Design review of a minibinder against a CBS domain-containing protein

The binder covers a largely hydrophobic helix face and the neighbouring loops on its target, a CBS domain-containing protein from Planctomycetota. Charged side chains and exposed backbone groups border this patch. All structures and binding effects described here come from computational prediction, and none was measured in a laboratory.

Target sequence: MLVKEMMKTQLVTLNADAKLGFANDIMYLGRIRHLPVMKGEDIVGILSQRDLYRASLTSILTNWRENKEFLDSVKVSEVMTKNVITVSPDTTVEEAAKIMIDKKVGCLPVVKDRNKLIGLITETDVLQYFIDEYQNKKKLNA

Starting binder, 66 residues: SPLSFDFENADPEEFLEQLVEFLREEIEDDEEQAEDIATARRVVEQLKDDESIKRFLKVTVENWQQ

In silico complex, binder last:
């Protein structure tokens, strides 16, 4: 199976100039662990839940009155991962899984033309695919 | 219980109010419910365009139903 056949195409993204407070609201309410960060049409980074946790810890250690006020003072581009590991739509799901394992990432943006975001595949998506494959094999052998 | 959303035909304000109703049904704690509803309204106001709002609301409901 190719990544383009199972990738998520309805994506929530952030502008690189967005504040962490906005990103935190989106991740919290949307139950989203990774947000692609865009400058125009180009993916320029990825923001993770861990990035927000780290920023919130800084707020606590520097004794801010309100964590929200601190997060609203910091741009997403200041804390995001800039060296984004991506895949093509023609990458197999097995290859994507291997990249996730080898690079220790839970999310792979799917890009065309080097940097144009077209989809997202997560470790949960990959796990669900292999569970379904296993159950189909059990069905055929029953 | 799953909510029935028509994301293709409703305007973003209708989608937001359906999400608000969903949050009222899903969240038992009154303070958490009020906080999450306020967060939803704040996010929708900051997104500023209909397609981004519809995408956020659709993704949010889908993730809550998993």
């Amino acid at each position: 199976m190719l990544v383009k056949e199972m990738m998520k195409t309805q994506l929530v993204t952030l502008n690189a100039d967005a504040k962490l407070g906005f990103a935190n609201d989106i991740m919290y309410l949307g139950r989203i662990r990774h947000l692609p960060v865009m400058k125009g049409e180009d993916i320029v980074g990825i923001l993770s839940q861990r990035d927000l946790y780290r920023a919130s810890l800084t707020s606590i250690l520097t004794n801010w009155r309100e964590n929200k006020e601190f997060l609203d003072s910091v741009k997403v581009s200041e804390v995001m991962t800039k060296n984004v590991i991506t895949v093509s739509p023609d990458t197999t799901v097995e290859e994507a899984a291997k990249i996730m394992i080898d690079k220790k990432v839970g999310c792979l943006p799917v890009v065309k033309d080097r940097n144009k975001l077209i989809g997202l595949i997560t470790e949960t998506d990959v796990l669900q695919y292999f569970i379904d494959e296993y159950q189909n094999k059990k069905k055929l052998n029953a | 219980s799953p909510l029935s959303f028509d994301f293709e035909n409703a305007d973003p304000e209708e989608f937001l109010e359906q999400l608000v109703e969903f949050l009222r049904e899903e969240i038992e704690d009154d303070e958490e419910q009020a906080e999450d509803i306020a967060t939803a309204r704040r996010v929708v106001e900051q997104l500023k365009d209909d397609e981004s709002i519809k995408r956020f609301l659709k993704v949010t409901v889908e993730n809550w139903q998993q």

Two binder helices make most of the starting interface. Helix 2 lies against target Phe22, Asp25, Ile26 and Tyr28. Helix 3 reaches from the target loop at Gln10 to Val12 across to the stretch from Leu29 to Ile32, where the target helix ends. Each variant is compared with the parent, meaning the best design up to that point.

The first variant is N63G. Binder Asn63, near the end of helix 3, hydrogen bonds to the backbone of target Gly30 and Arg31. The variant is predicted to bind much more weakly and is dropped. Gly63 only grazes Arg31, and both bonds are gone. Their loss is the likely cause, and the flexibility of glycine may also loosen the helix.

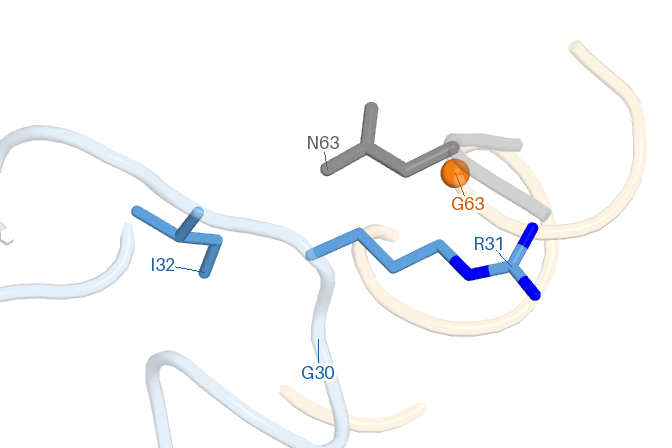
N63G beside target Gly30, Arg31 and Ile32, with the old side chain in gray, the new residue in orange and target residues in blue. Dashes in these pictures mark polar contacts in a single prediction; the text goes by what most predictions agree on, which may be fewer bonds.

L23D+Q46Y replaces Leu23 in binder helix 1, which rests against target Leu29, and Gln46 in helix 2, which touches target Phe22. Predicted binding is reduced, so the parent stays. Asp23 forms a salt bridge with target Arg31, and Tyr46 remains against Phe22. Binder Phe56 gains contact with target Gly30, while target Leu29 gains packing from binder Trp64 and loses it from Thr60. An exposed salt bridge may be a poor trade for a hydrophobic contact, but the bulkier tyrosine could also be responsible.

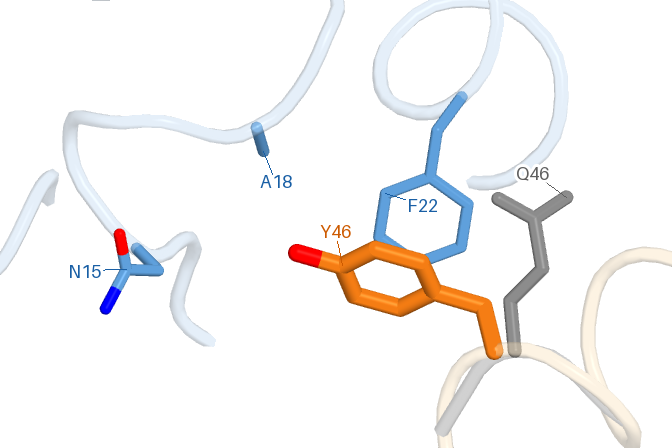
Q46Y with target Asn15, Ala18 and Phe22.

W64R changes a helix 3 tryptophan that hydrogen bonds to the backbone of target Leu29 and lies against target Arg31. The replacement is expected to enhance affinity, and this variant becomes the parent. Arg64 keeps both interactions and adds packing against Leu29, while binder Arg55 loses contact with target Gln10. The long, flexible arginine may fit this edge better than a rigid ring, enough to offset the nearby positive charge of Arg31.

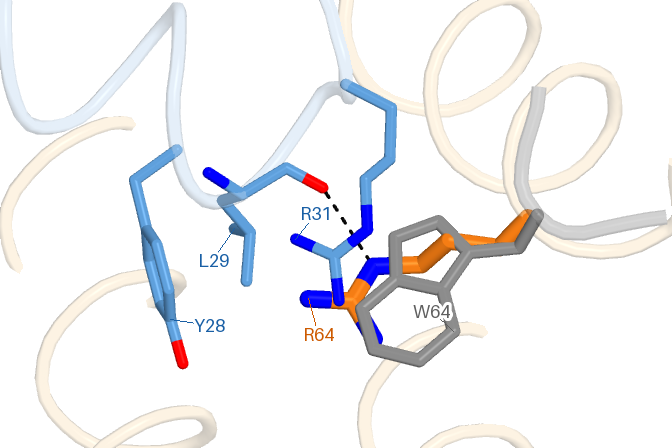
W64R with target Tyr28, Leu29 and Arg31.

T60V+N63E alters two helix 3 residues. In the parent, Thr60 touches target Leu29 and Gly30, and Asn63 hydrogen bonds to the Gly30 backbone. The pair is predicted to bind more weakly and is set aside. Val60 touches only Leu29, Glu63 leans on target Arg31 without the backbone bond, and binder Val59 loses a contact with target Gln10. Unlike asparagine, a charged glutamate side chain cannot donate a hydrogen bond to a backbone carbonyl. That is a plausible cause, though the two replacements are not separated here.

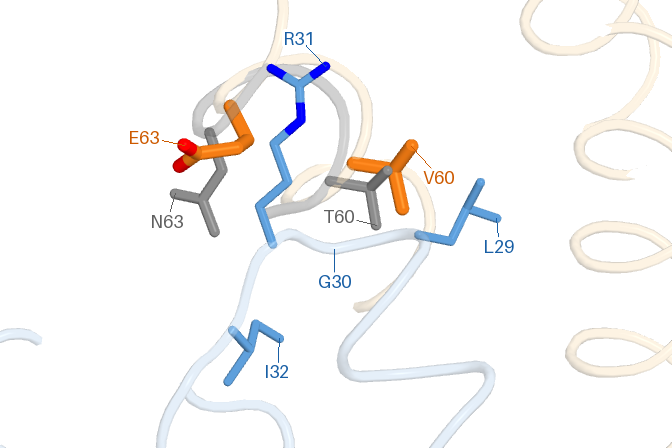
T60V+N63E with target Leu29, Gly30, Arg31 and Ile32.

D36Y+V43G falls in helix 2. Binder Asp36 hydrogen bonds to target Tyr28 and touches both it and Leu29, while binder Val43 sits among target Phe22, Asp25 and Ile26. Predicted binding is greatly reduced, and the parent is retained. The variant cannot be placed reliably on the target, so its contacts are unknown. Glycine would remove the valine's packing and could destabilize the helix, and tyrosine may not fit where aspartate did.

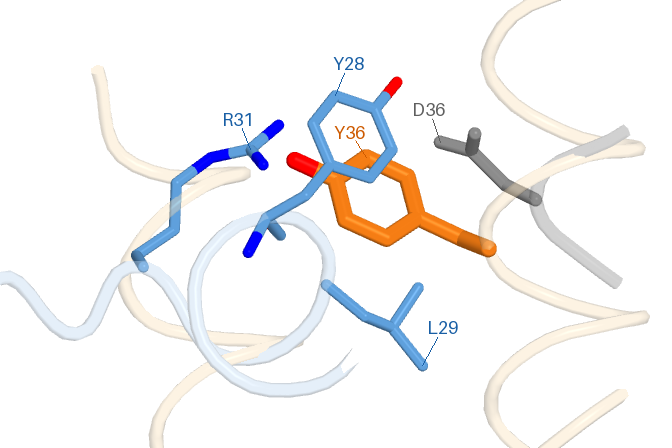
D36Y laid onto the parent's pose, with target Tyr28, Leu29 and Arg31.

F56L replaces the helix 3 phenylalanine that contacts target Val12, Ile26 and Leu29. This single change is expected to reduce affinity sharply and is not kept. The prediction gives no dependable binding arrangement. Leucine is still hydrophobic, so the size and flat shape of the ring probably matter for spanning these three aliphatic side chains.

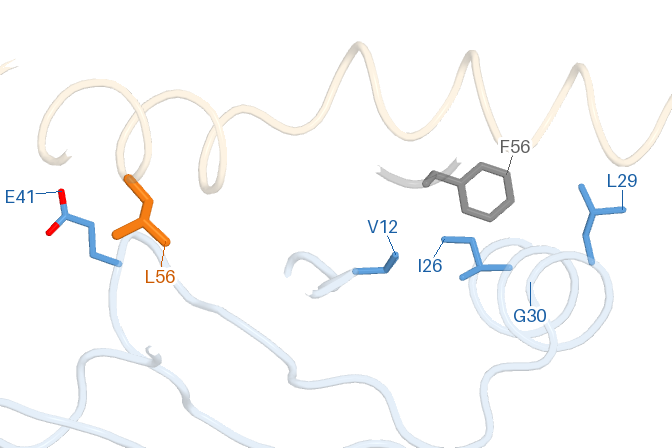
F56L laid onto the parent's pose, with target Val12, Ile26, Leu29, Gly30 and Glu41.

K48P+R55T changes Lys48, a binder loop residue with no consistent target contact, and Arg55 in helix 3, which touches target Leu11 and hydrogen bonds to its backbone. The variant is predicted to bind more tightly, and both replacements join W64R in the parent. Pro48 makes no lasting contact either. Thr55 touches Leu11 without the hydrogen bond, and binder Val59 loses its contact with target Gln10. These contacts do not explain the gain. Proline might stiffen the loop before helix 3, but neither replacement can be credited alone.

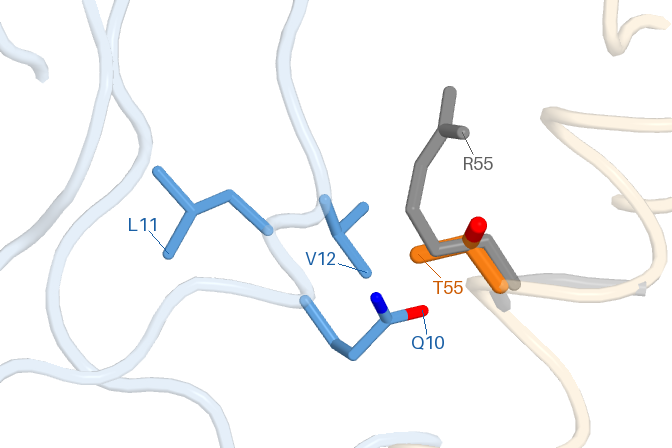
R55T with target Gln10, Leu11 and Val12.

V61I enlarges a helix 3 valine that has no regular contact with the target. Predicted binding is essentially unchanged, and the parent keeps valine. Ile61 also stays out of the interface, which probably explains why the extra carbon matters little.

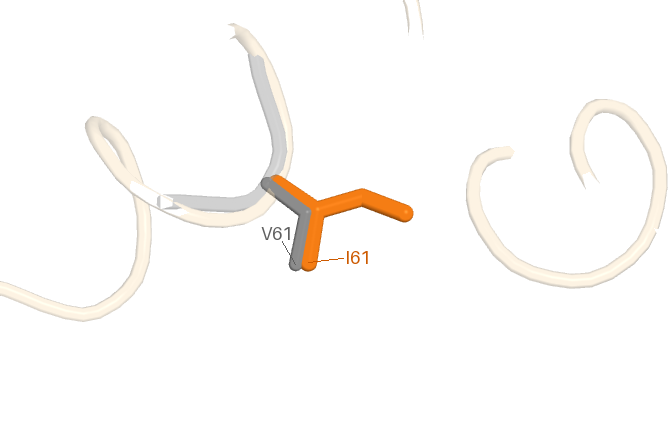
V61I, with no target residue close enough to be drawn.

P2R replaces a loop proline near the binder's N terminus, where it makes no persistent target contact. Affinity is expected to stay about the same, and the replacement is not adopted. Arg2 finds no stable partner on the target for its added charge.

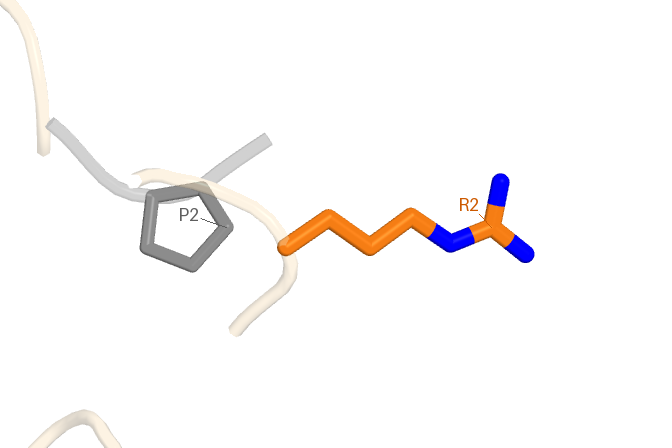
P2R with the old binder laid onto the new pose and no target residue near enough to show.

L3F changes the next loop residue, a leucine that likewise does not engage the target. The variant is predicted to bind about as tightly as the parent, which stays. Phe3 gains no steady contact, so the larger hydrophobic group seems to add nothing to the interface.

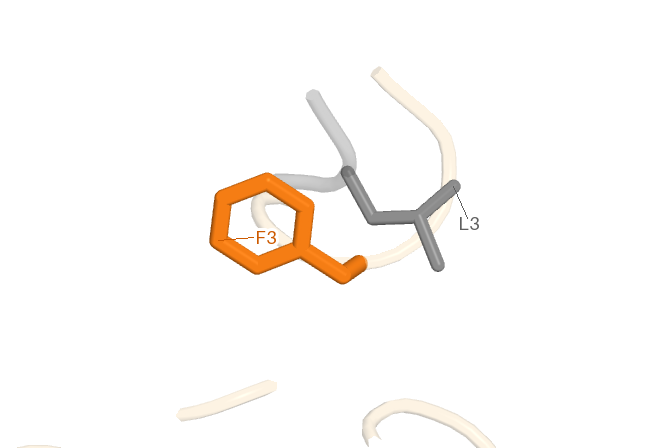
L3F, with no target residue within drawing range.

V43M+K58S replaces binder Val43, set against target Phe22, Asp25 and Ile26, and Lys58 in helix 3, which touches target Gln10. The variant is predicted to bind far more weakly and is discarded. Met43 keeps the valine's partners and also reaches target Leu29, and Ser58 hydrogen bonds to Gln10. Binder Phe56 and Val59 gain contacts with target Gly30 and Gln10, respectively. The added contacts give no clear reason for the loss. Methionine may crowd a site suited to a compact side chain, or serine may weaken helix 3.

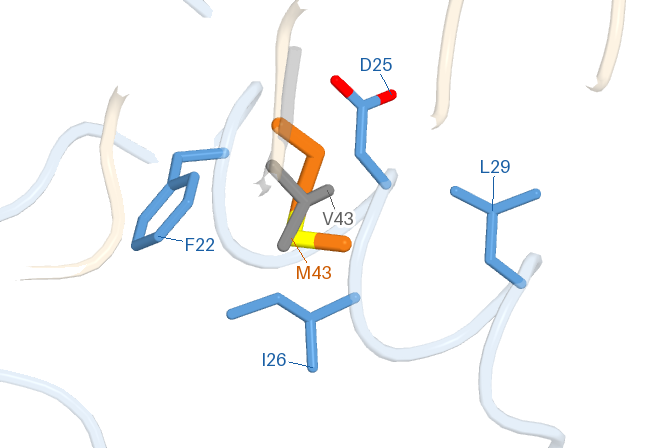
V43M with target Phe22, Asp25, Ile26 and Leu29.

F56Y adds a hydroxyl to the binder ring that lies on target Val12, Ile26 and Leu29. Predicted binding is about the same, so phenylalanine stays. Tyr56 retains those contacts, extends to target Gly30 and Ile32, and hydrogen bonds to the backbone of Ile26 and Gly30. The new bonds may only repay the cost of removing water from the hydroxyl. Taken with F56L, this suggests that the aromatic ring is the important feature.

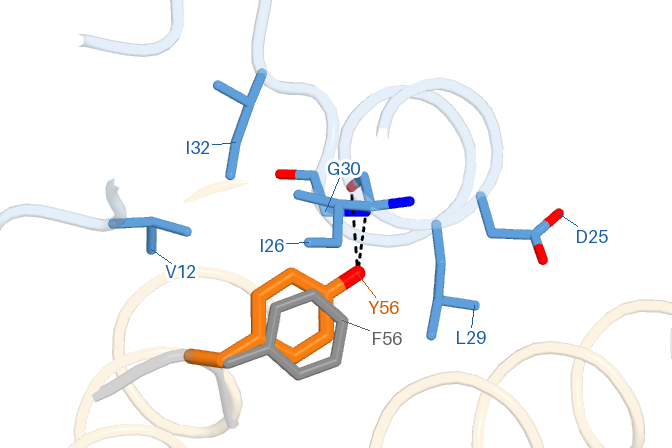
F56Y with target Val12, Asp25, Ile26, Leu29, Gly30 and Ile32.

K58Y replaces the helix 3 lysine that rests on target Gln10. Little change in affinity is expected, and the parent stands. Tyr58 touches the same glutamine, and binder Val59 regains contact with it. This peripheral site appears to accept either large side chain.

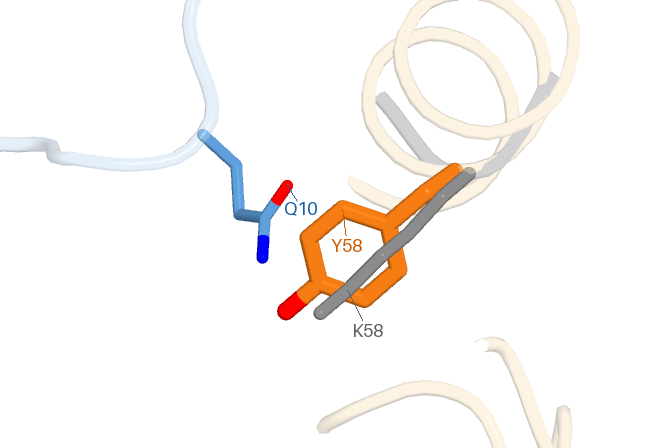
K58Y with target Gln10.

V43S+Q46Y changes two helix 2 residues that both touch target Phe22, with Val43 also meeting target Asp25 and Ile26. The pair is expected to reduce affinity and is not carried forward. Ser43 only brushes those three residues, while Tyr46 stays on Phe22. Target Leu29 gains contact with binder Ala40 and loses it with Asp36. A small polar serine probably leaves the hydrophobic site underfilled. However, Q46Y has now appeared in two variants with weaker predicted binding and may contribute.

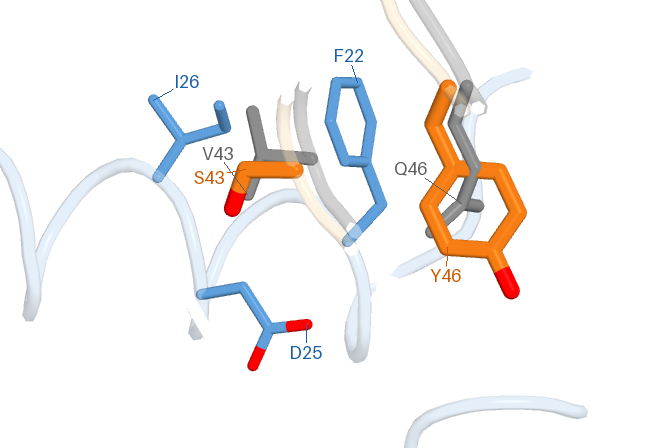
V43S+Q46Y with target Phe22, Asp25 and Ile26.

N63G comes up again in the current parent, where Asn63 hydrogen bonds to the backbone of target Gly30 and Arg31. Predicted binding is reduced, and asparagine is retained. Gly63 makes only glancing contact with the two residues. The penalty is smaller than in the starting design, but seeing it in both backgrounds supports a role for the backbone bonds.

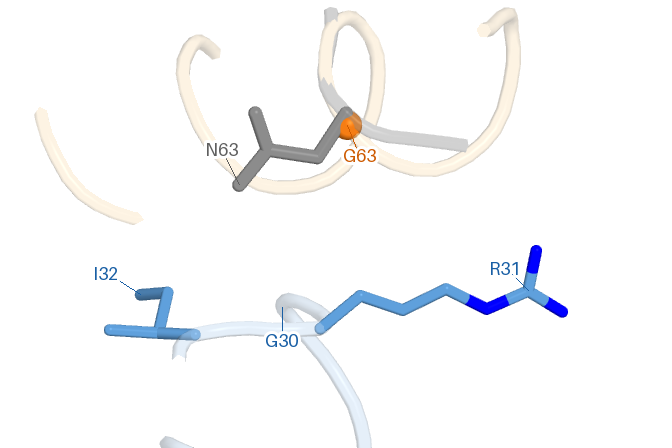
N63G with target Gly30, Arg31 and Ile32.

E26I+T60V replaces binder Glu26 in helix 1, which has no sustained target contact, and binder Thr60, which touches target Leu29 and Gly30. Predicted binding is roughly unchanged, and neither replacement is kept. The new isoleucine stays out of the interface, Val60 touches only Leu29, and binder Asn63 loses its bond to the backbone of target Arg31. Valine thus seems tolerable at position 60, which points toward N63E as the liability in T60V+N63E without proving it.

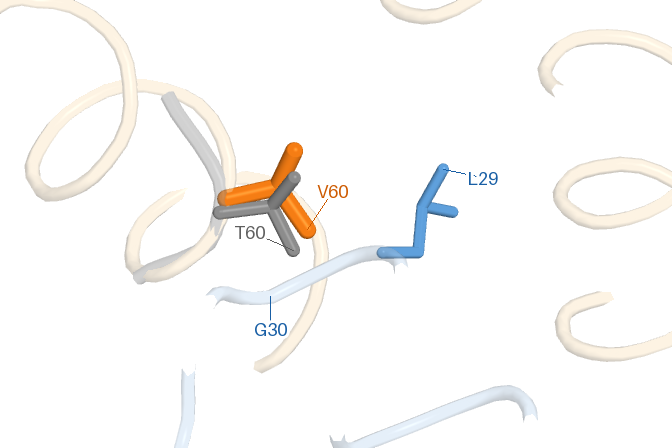
T60V with target Leu29 and Gly30.

The best design overall is K48P+R55T+W64R. It is predicted to bind much more tightly than the starting binder, and its interface is modelled with confidence.

Final binder: SPLSFDFENADPEEFLEQLVEFLREEIEDDEEQAEDIATARRVVEQLPDDESIKTFLKVTVENRQQ

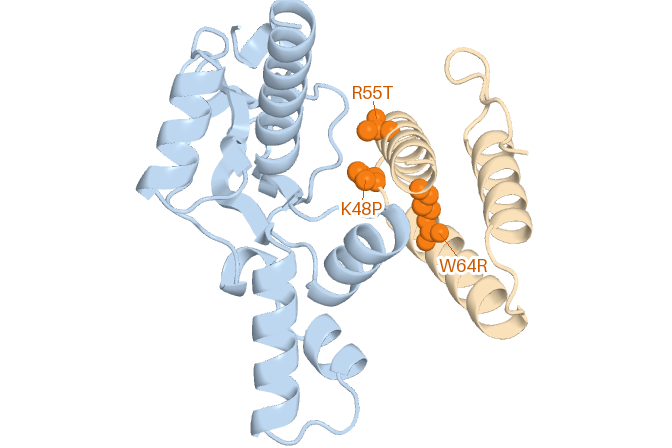
The final complex, with the target in pale blue, the binder in pale orange and the side chains of K48P+R55T+W64R as orange spheres.

The predictions favor a binder with a closely fitted hydrophobic center. Binder position 56 calls for an aromatic ring over target Val12, Ile26 and Leu29, with phenylalanine and tyrosine performing about equally. At position 43, a compact valine appears to suit target Phe22, Asp25 and Ile26. Variants with glycine, serine or methionine there are all predicted to bind more weakly, although each carries a second replacement. The best design also retains the hydrogen bond from binder Asp36 to target Tyr28 and the salt bridge from binder Arg42 to target Asp25, neither of which is tested in isolation.

At the end of the target helix, the predictions favor side chains that can donate hydrogen bonds to exposed backbone: binder Asn63 for target Gly30 and Arg31, and binder Arg64 for target Leu29. Binder Pro48 and Thr55 are favored as a pair. Replacements to avoid are leucine at 56, glycine and probably glutamate at 63, and the combination L23D+Q46Y. The single changes away from the interface, at positions 2, 3 and 61, offer little, and extra contacts alone are no assurance of tighter predicted binding.